The target is a YCII-related domain-containing protein. The binding site is a largely helical patch made of its Val14, Asp15, Lys16, Arg17, Thr18, Pro19, Arg21, Glu22 and Leu25, together with Val47 from a loop.

Target sequence: MYFLLFYDYIENVVDKRTPYREAHLALVNEYLEQGEIQLAGAFADPVDGAVLVFKTENKEHIEEFVRQDPYVQNGLVTKWRIREWRVVTGK

The binder is a nanobody (VHH) of 120 residues.

Starting sequence: QVQLQESGGGLVQAGGSLRLSCAASGRTSSIYPMAWFRQTPGKEREFVAAISWSSGSTLYADSVKGRLTISRGNAKNTVSLQMNVLKPDDTAVYYCAAEALIDGRWKFYWGQGTQVTVSS

A model of the two together, with the target as the first chain:
């Protein structure tokens, strides 16, 4: 199954994320290498949110990612939500 | 594609001061924040301070607030770390870091480090 994880960021997150950036990207890369994250990116102009594309049979794996994320743990994410995504075209 | 070079480390007595500098070269127009981290042997690298070019805002670790100041340096693409009232616990290798947006991707760069030693 495919899911979208949405993050809403605090204002000026690019200025605030520096202490946690390396650990966050390492976590994302771990899930990418395992095949659960397919694509991840932040919105541009402004950088006020992100979307992470998950492929998993277990929604709880996404919730575990959120719990481990230093961005969530350190208050950079003001809100997050998960939506099932039924793919029409593409991979 | 961004290179960072630290300078200004050395030996200083407790209560003394040092000023570290970091110069960025290469594709510097894409740099957003610059930062300082430090590492003692056997420990993980820890955040010290960051400065944003777009907003001028600064961020400090709690352990250094009021003693260390990050600022824009006098030379183009330079940051500095003014270190006052130094303690033996501040002894570490200090690394400059920068985050850049290059070819649509965020990349994180490290300098080679400069040793700061605070004797009691």
């Amino acid at each position: 199954m495919y899911f979208l994880l949405f993050y809403d960021y605090i204002e000026n997150v690019v200025d605030k994320r520096t202490p946690y950036r390396e650990a966050h990207l390492a976590l994302v890369n771990e899930y990418l290498e395992q095949g659960e994250i397919q694509l991840a990116g932040a919105f541009a102009d402004p950088v006020d949110g992100a979307v992470l594309v998950f492929k998993t049979e277990n929604k709880e794996h996404i919730e575990e990612f959120v719990r481990q994320d230093p961005y969530v743990q350190n208050g950079l994410v003001t809100k997050w939500r998960i939506r099932e995504w039924r793919v029409v075209t593409g991979k | 594609q961004v290179q960072l070079q630290e300078s200004g480390g050395g030996l200083v007595q407790a209560g003394g001061s040092l000023r570290l500098s970091c110069a960025a070269s290469g594709r510097t127009s894409s740099i957003y924040p610059m930062a300082w981290f430090r590492q003692t042997p056997g420990k993980e690298r820890e955040f010290v301070a960051a400065i944003s070019w777009s907003s001028g805002s600064t961020l400090y670790a709690d352990s250094v607030k009021g003693r260390l100041t990050i600022s824009r340096g006098n030379a183009k693409n330079t940051v500095s770390l003014q270190m006052n009232v130094l303690k033996p616990d501040d002894t570490a290798v200090y690394y400059c870091a920068a985050e850049a947006l290059i070819d649509g991707r965020w990349k994180f760069y490290w300098g080679q480090g400069t040793q700061v030693t605070v004797s009691s």

Residues are numbered sequentially along each chain, not by an antibody scheme. All structures and binding outcomes here are computed predictions, and none has been measured. Each step mutates the binder and compares the variant with the parent sequence, the best design up to that point.

## Step 1: position 33

What happens on mutating proline 33 to isoleucine in CDR1?

Result: The variant ranks better. Proline only grazes the target's Val14 and Thr18, whereas isoleucine rests against both, probably because its branched hydrocarbon reaches further toward their methyl groups. The binder's Trp106 also gains contact with target Val14, although its Trp110 loses a hydrogen bond to target Glu22. Ile33 joins the parent sequence.

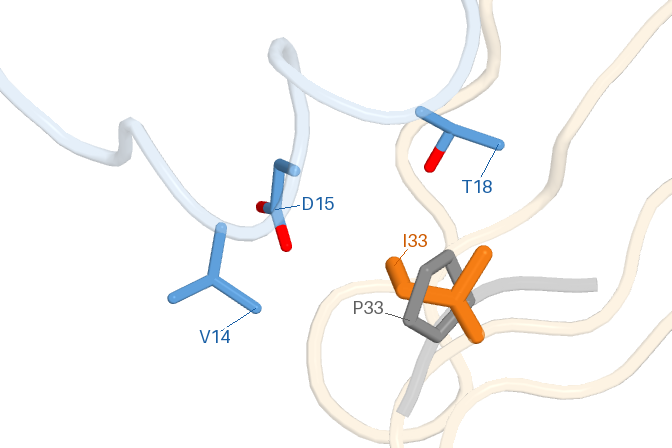
Proline 33 to isoleucine beside target Val14, Asp15 and Thr18, with the old side chain gray, the new one orange and target residues blue. Throughout, dashed lines are the polar contacts of just the one model drawn; only those that persist from model to model count as bonds in the text.

## Step 2: position 52

How does serine 52 to asparagine fare in CDR2?

Result: The ranking is about the same. Both polar side chains hydrogen-bond to the target's Asp15, and asparagine also lies against it. The binder's Ser55, however, loses its own hydrogen bond to that aspartate, so gain and loss may cancel. The parent keeps serine.

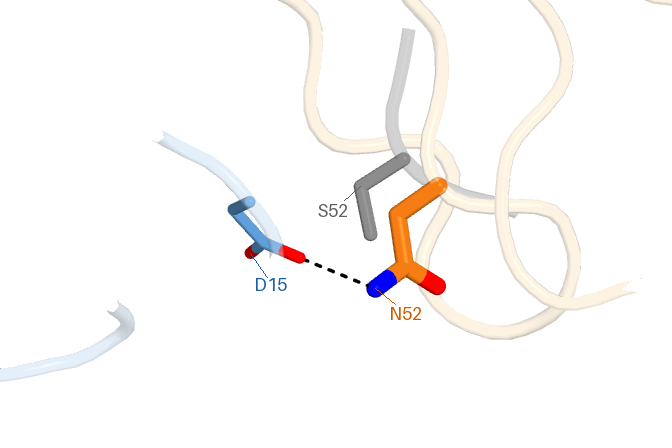
Serine 52 to asparagine, with target Asp15.

## Step 3: position 99

What follows from glutamate 99 to threonine in CDR3?

Result: This design ranks far worse. Glutamate forms salt bridges with the target's Arg17 and Arg21, while the threonine variant cannot be placed reliably on the target. A short, neutral side chain presumably leaves those positive charges without a partner. Glu99 stays.

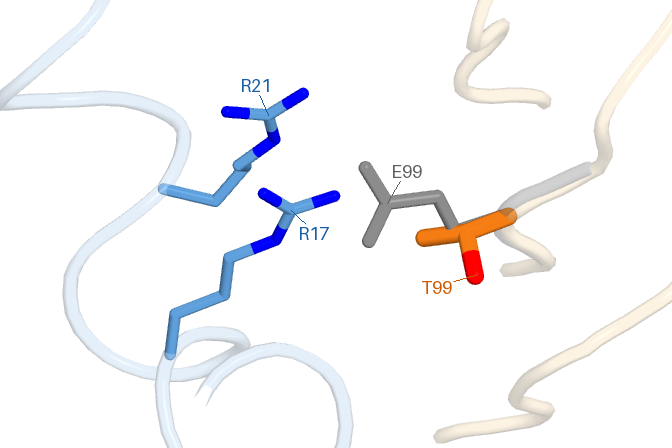
Glutamate 99 to threonine, overlaid on the parent's pose, with target Arg17 and Arg21.

## Step 4: positions 57 and 59

What is the effect of serine 57 to glycine with leucine 59 to isoleucine, both in CDR2?

Result: The pair ranks much lower and is dropped. In the parent, Ser57 brushes the target's Asp15, and Leu59 lies against its Lys16 and Pro19. The variant has no dependable binding geometry. Glycine may loosen the loop, or isoleucine's earlier branch may fit poorly, but their effects cannot be separated.

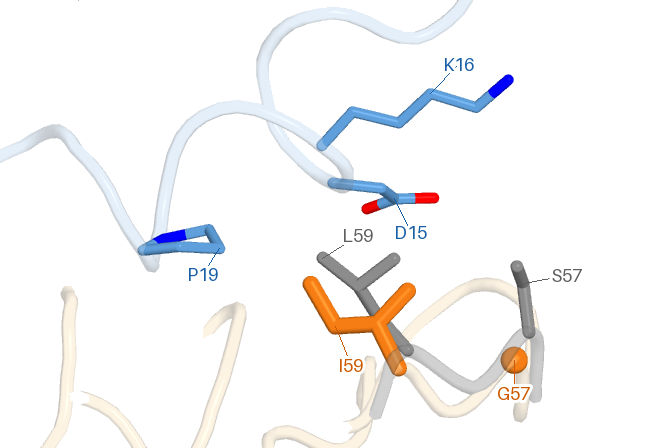
Serine 57 to glycine and leucine 59 to isoleucine, with target Asp15, Lys16 and Pro19.

## Step 5: positions 59 and 99

Where does leucine 59 to tyrosine, combined with glutamate 99 to histidine, leave the design?

Result: It ranks far below the parent, which is retained. The variant's placement is uncertain. Histidine cannot offer a negative charge to the target's Arg17 and Arg21, and tyrosine is bulkier than the leucine beside target Lys16 and Pro19. Either could matter.

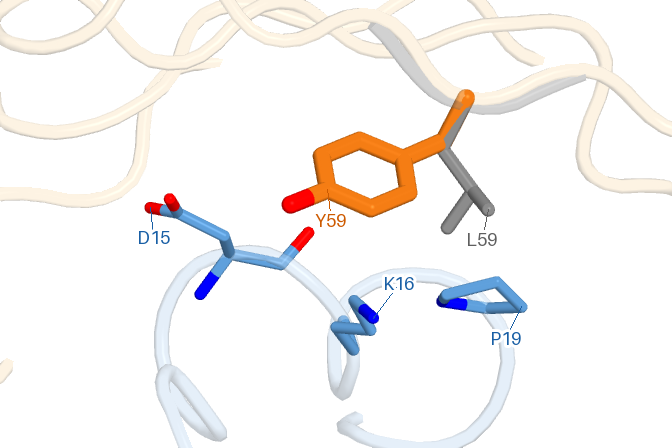
Leucine 59 to tyrosine, overlaid on the parent's pose, with target Asp15, Lys16 and Pro19.

## Step 6: positions 33, 99, 104 and 108

What comes of isoleucine 33 to asparagine, glutamate 99 to phenylalanine, glycine 104 to arginine and phenylalanine 108 to asparagine?

Result: The combination ranks far worse and is set aside. No convincing complex emerges. Polar amides replace Ile33, which meets target Val14 and Thr18, and Phe108, a CDR3 residue also touching Thr18. The acid at 99 disappears too, while Gly104 has no steady contact to lose. No single cause is identifiable.

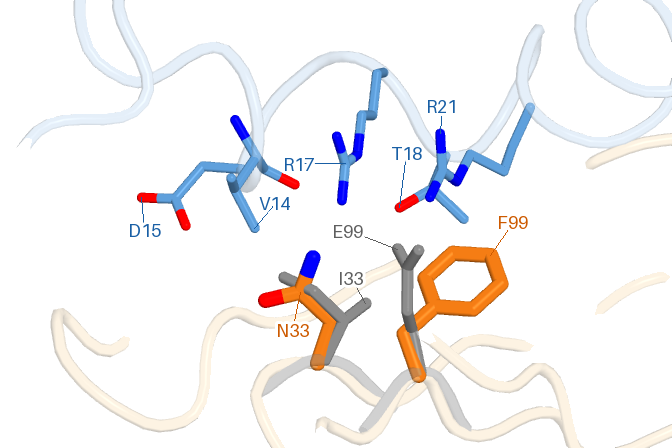
Isoleucine 33 to asparagine and glutamate 99 to phenylalanine, overlaid on the parent's pose, with target Val14, Asp15, Arg17, Thr18 and Arg21.

## Step 7: positions 59 and 106

How does the design respond to leucine 59 to alanine plus tryptophan 106 to isoleucine in CDR3?

Result: Its rank falls steeply, so the parent stands. Leu59 covers the target's Lys16 and Pro19, and Trp106 covers its Val14. Both replacements are smaller, and the loss of nonpolar surface may explain why the variant finds no clear seat even with Glu99 intact.

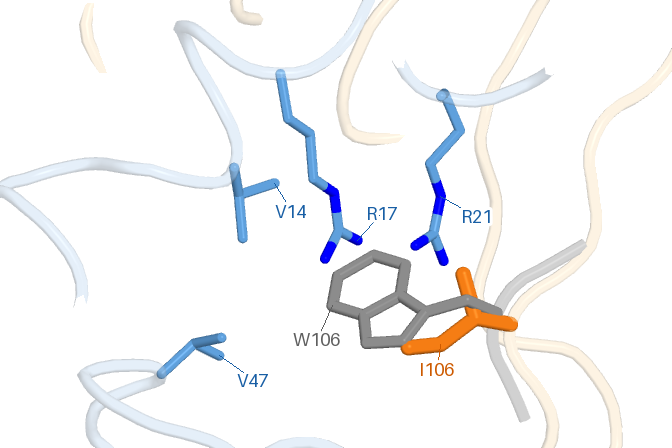
Tryptophan 106 to isoleucine, overlaid on the parent's pose, with target Val14, Arg17, Arg21 and Val47.

## Step 8: positions 59 and 99

What do leucine 59 to proline and glutamate 99 to arginine do together?

Result: They rank far lower and are discarded. The binding mode becomes doubtful. Arginine would bring positive charge to the target's Arg17 and Arg21, replacing attraction with repulsion. Proline could also distort the binder's backbone next to target Lys16 and Pro19.

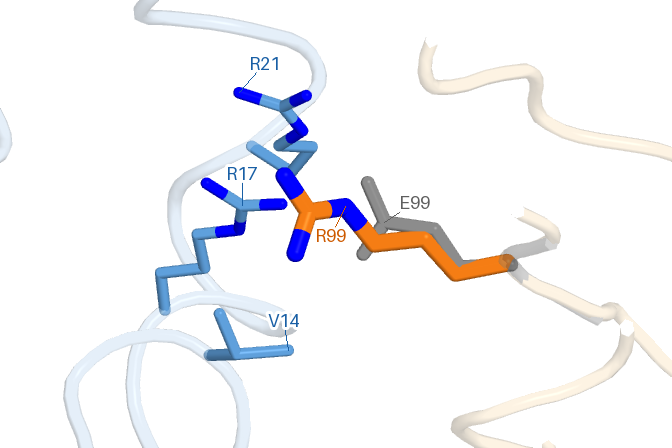
Glutamate 99 to arginine, overlaid on the parent's pose, with target Val14, Arg17 and Arg21.

## Step 9: positions 33 and 108

How does isoleucine 33 to proline perform alongside phenylalanine 108 to glutamine?

Result: The variant ranks much worse and is not kept. Its position on the target is unresolved. Proline undoes the gain of step 1 at target Val14 and Thr18, and glutamine puts a polar group where a ring meets Thr18. Since the starting design forms an interface with proline, glutamine probably contributes to the drop.

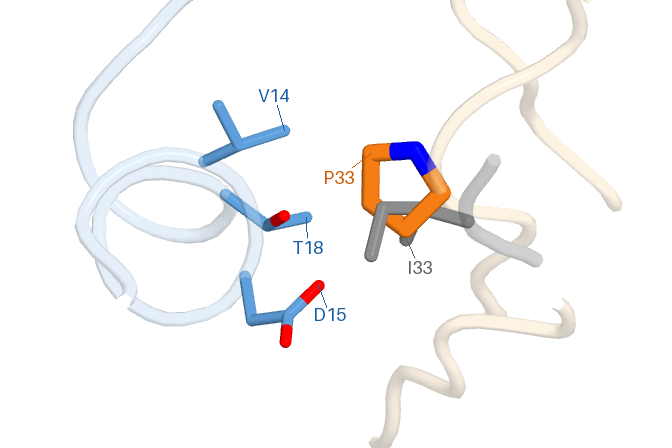
Isoleucine 33 to proline, with target Val14, Asp15 and Thr18.

## Step 10: position 99

What does glutamate 99 to serine do on its own?

Result: Serine ranks far worse, and glutamate remains. As with threonine, no trustworthy complex is predicted. A small hydroxyl can form hydrogen bonds, but it apparently cannot replace the salt bridges to the target's Arg17 and Arg21.

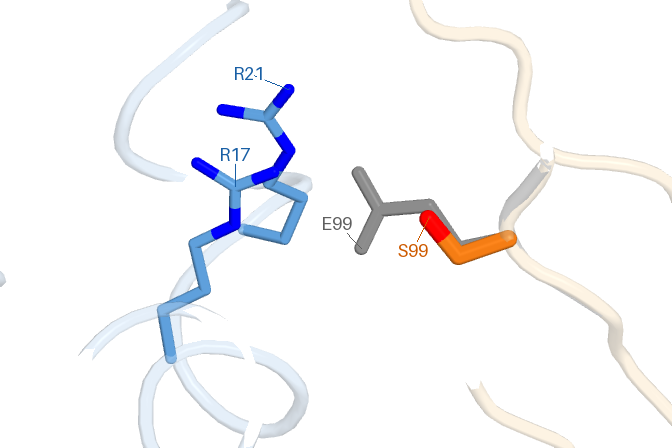
Glutamate 99 to serine, overlaid on the parent's pose, with target Arg17 and Arg21.

## Step 11: positions 35, 50, 59 and 99

What happens with alanine 35 to serine, alanine 50 to isoleucine, leucine 59 to valine and glutamate 99 to isoleucine?

Result: This set ranks far lower, leaving the parent unchanged. In the parent, Ala35 of CDR1 skims the target's Thr18, and Ala50 of CDR2 sits against it. Isoleucine at 50 may crowd that spot, and valine shortens the reach toward target Lys16 and Pro19. Losing the acid at 99 could by itself account for the variant's uncertain placement.

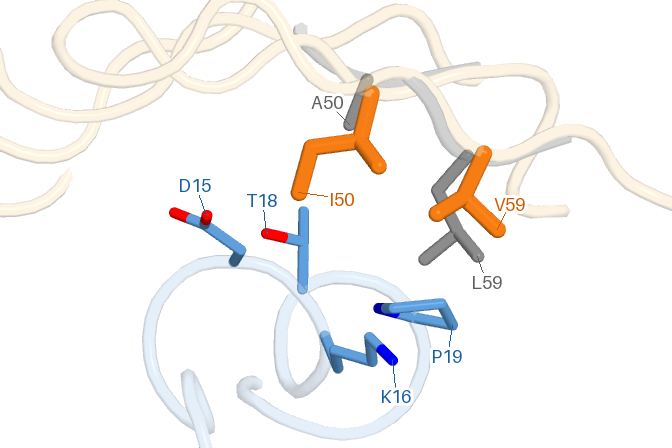
Leucine 59 to valine and alanine 50 to isoleucine, overlaid on the parent's pose, with target Asp15, Lys16, Thr18 and Pro19.

## Step 12: positions 57, 59, 99 and 108

Where do serine 57 to tyrosine, leucine 59 to phenylalanine, glutamate 99 to arginine and phenylalanine 108 to histidine lead?

Result: The design ranks much worse and is abandoned. It has no well-defined orientation on the target. Large rings arrive near target Asp15, Lys16 and Pro19, and a more polar ring near Thr18. Charge reversal opposite the target's arginines is a likely cause, though it is not isolated here.

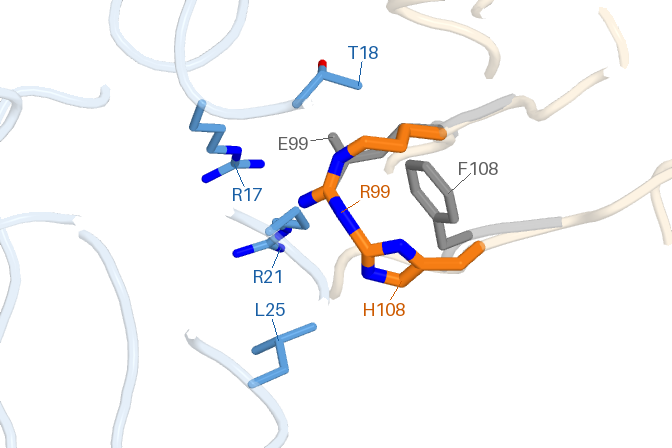
Glutamate 99 to arginine and phenylalanine 108 to histidine, overlaid on the parent's pose, with target Arg17, Thr18, Arg21 and Leu25.

## Step 13: position 52

What is the outcome of serine 52 to tyrosine?

Result: Tyrosine ranks far below serine, which stays. The parent's hydrogen bond to target Asp15 gives way to an unreliable binding arrangement. Tyrosine also has a hydroxyl, but carries it beyond a large ring. Given that asparagine is tolerated, size is the probable problem.

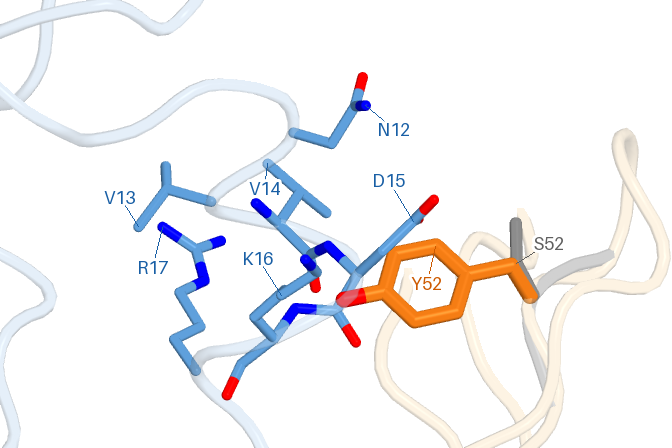
Serine 52 to tyrosine, overlaid on the parent's pose, with target Asn12, Val13, Val14, Asp15, Lys16 and Arg17.

## Step 14: positions 33, 99, 106 and 108

How do isoleucine 33 to phenylalanine, glutamate 99 to tryptophan, tryptophan 106 to leucine and phenylalanine 108 to asparagine compare with the parent?

Result: They rank far worse, and none is kept. The prediction settles on no credible complex. The mutations reshape the binder's contacts with target Val14 and Thr18 while removing the salt bridges to Arg17 and Arg21, so they reveal little about any one position.

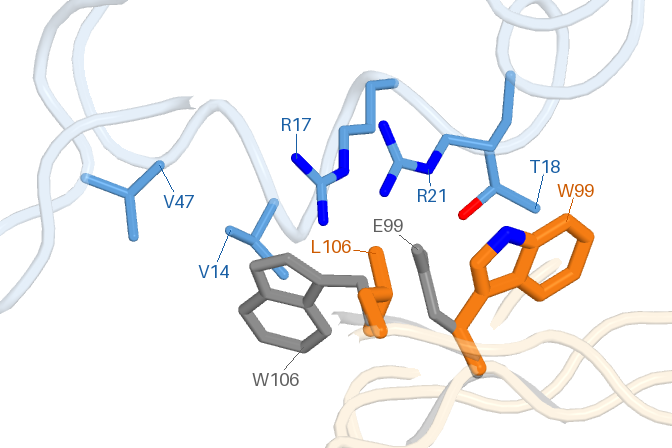
Tryptophan 106 to leucine and glutamate 99 to tryptophan, overlaid on the parent's pose, with target Val14, Arg17, Thr18, Arg21 and Val47.

## Step 15: positions 52, 53, 99 and 108

What comes of serine 52 to asparagine, tryptophan 53 to leucine, glutamate 99 to aspartate and phenylalanine 108 to isoleucine?

Result: This variant ranks higher. Aspartate, though shorter, keeps the salt bridges to target Arg17 and Arg21, suggesting that charge matters more than length. Ile108 leans on target Arg21 where phenylalanine touched Thr18, and the binder's framework Arg45 gains a salt bridge to target Glu22.

Asn52 repeats the trade of step 2, adding contact with target Asp15 while the binder's Ser55 loses its hydrogen bond. Neither residue at 53, in CDR2, touches the target steadily. The gain belongs to the group, and all four mutations enter the parent sequence.

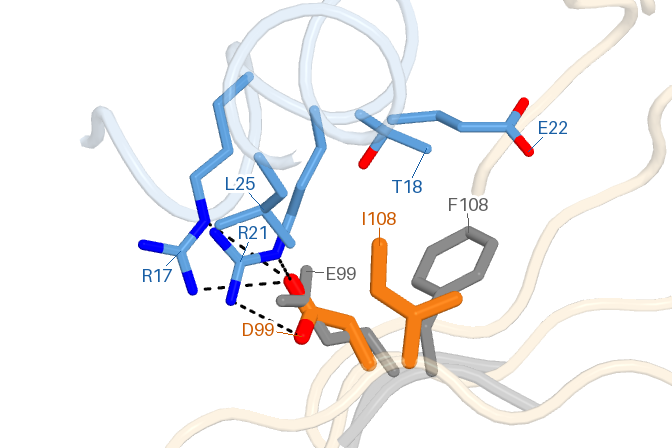
Glutamate 99 to aspartate and phenylalanine 108 to isoleucine, with target Arg17, Thr18, Arg21, Glu22 and Leu25.

## Step 16: positions 106 and 108

What follows from tryptophan 106 to phenylalanine with isoleucine 108 to valine?

Result: The pair ranks worse and is not adopted. Tryptophan spans the target's Val14 and Arg17, whereas phenylalanine meets Arg21, which Val108 also still touches. The binder's Asp99 loses its salt bridge to target Arg17, and its Ile33 and Asn52 lose close contact with target Val14 and Asp15, respectively.

In return, the binder's Tyr32 touches target Val14 and hydrogen-bonds to Arg17, and its Trp110 reaches target Glu22. These gains seem insufficient to offset the losses.

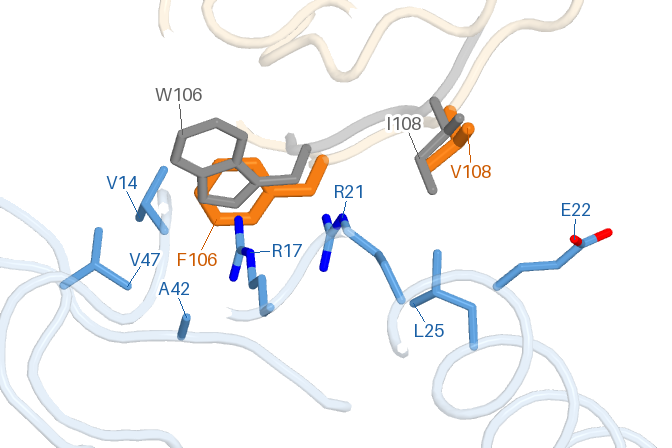
Tryptophan 106 to phenylalanine and isoleucine 108 to valine, with target Val14, Arg17, Arg21, Glu22, Leu25, Ala42 and Val47.

## Step 17: positions 30 and 108

How does serine 30 to glycine in CDR1 fare with isoleucine 108 to leucine?

Result: The design ranks better. Leucine keeps the contact with target Arg21 and extends it to Glu22, perhaps because it branches further from the backbone. The binder's Tyr32 and Trp110 also settle against target Val14 and Glu22, respectively. Position 30 has no steady contact before or after, though an indirect effect is possible. Both mutations are carried forward.

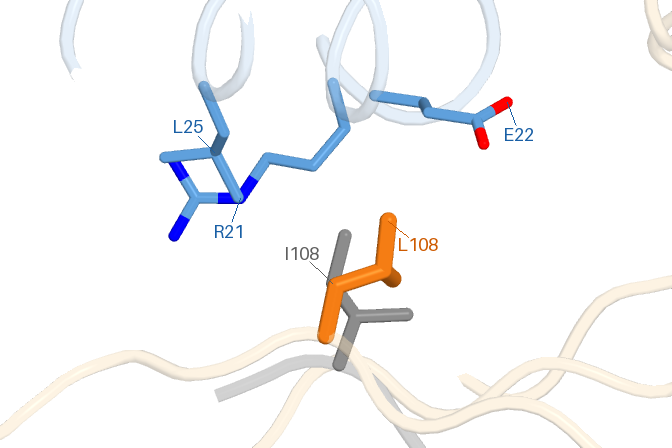
Isoleucine 108 to leucine, with target Arg21, Glu22 and Leu25.

## Step 18: positions 33, 52, 57 and 108

What is the effect of isoleucine 33 to tyrosine, asparagine 52 to leucine, serine 57 to phenylalanine and leucine 108 to glycine?

Result: The variant ranks far lower, and the parent holds. Despite retaining Asp99, it cannot be positioned with confidence. Leucine's side chain cannot hydrogen-bond to target Asp15, glycine removes the side chain meeting Arg21 and Glu22, and new rings may crowd Val14 and Asp15. The acid alone appears not to be enough.

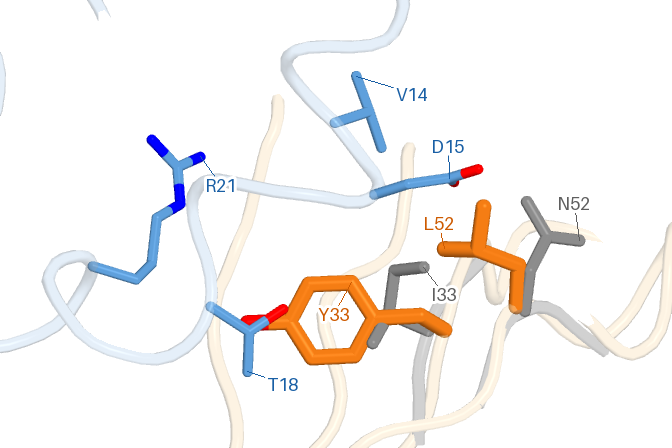
Isoleucine 33 to tyrosine and asparagine 52 to leucine, overlaid on the parent's pose, with target Val14, Asp15, Thr18 and Arg21.

## What this target wants

The best design overall comes from step 17. It ranks far better than the start, has a confidently predicted interface, and carries the mutations to Gly30, Ile33, Asn52, Leu53, Asp99 and Leu108.

Final sequence: QVQLQESGGGLVQAGGSLRLSCAASGRTSGIYIMAWFRQTPGKEREFVAAINLSSGSTLYADSVKGRLTISRGNAKNTVSLQMNVLKPDDTAVYYCAADALIDGRWKLYWGQGTQVTVSS

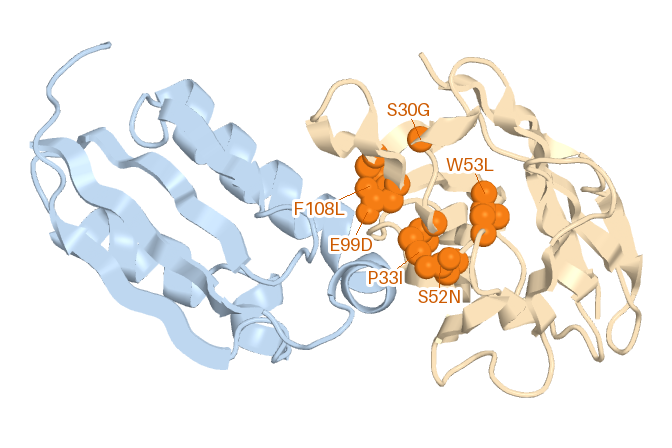
The whole final complex, with the target pale blue, the binder pale orange and side chains that differ from the start as orange spheres.

Most clearly, the predictions favor an acid at binder position 99, facing the target's Arg17 and Arg21. Glutamate and aspartate both serve, and every variant without one ranks far worse. Position 52 suits a compact hydrogen-bond donor, serine or asparagine, opposite target Asp15.

Around these polar anchors, the predictions favor well-fitted hydrophobic side chains. The binder's Ile33, Tyr32 and Trp106 gather on target Val14, with Trp106 also reaching Arg17. Its Phe37, Phe47 and Ala50 meet target Thr18, while Phe47 and Leu59 cover Pro19 and Leu59 also touches Lys16. Binder Leu108 lies along target Arg21 and Glu22, and the framework's Arg45 and Trp110 engage Glu22 as well.

The predictions argue against neutral or positive residues at binder position 99 and a bulky ring at 52. Replacing Leu59, shrinking Trp106, or putting a polar residue or glycine at 108 also looks unfavorable, though each of these is seen only alongside other mutations.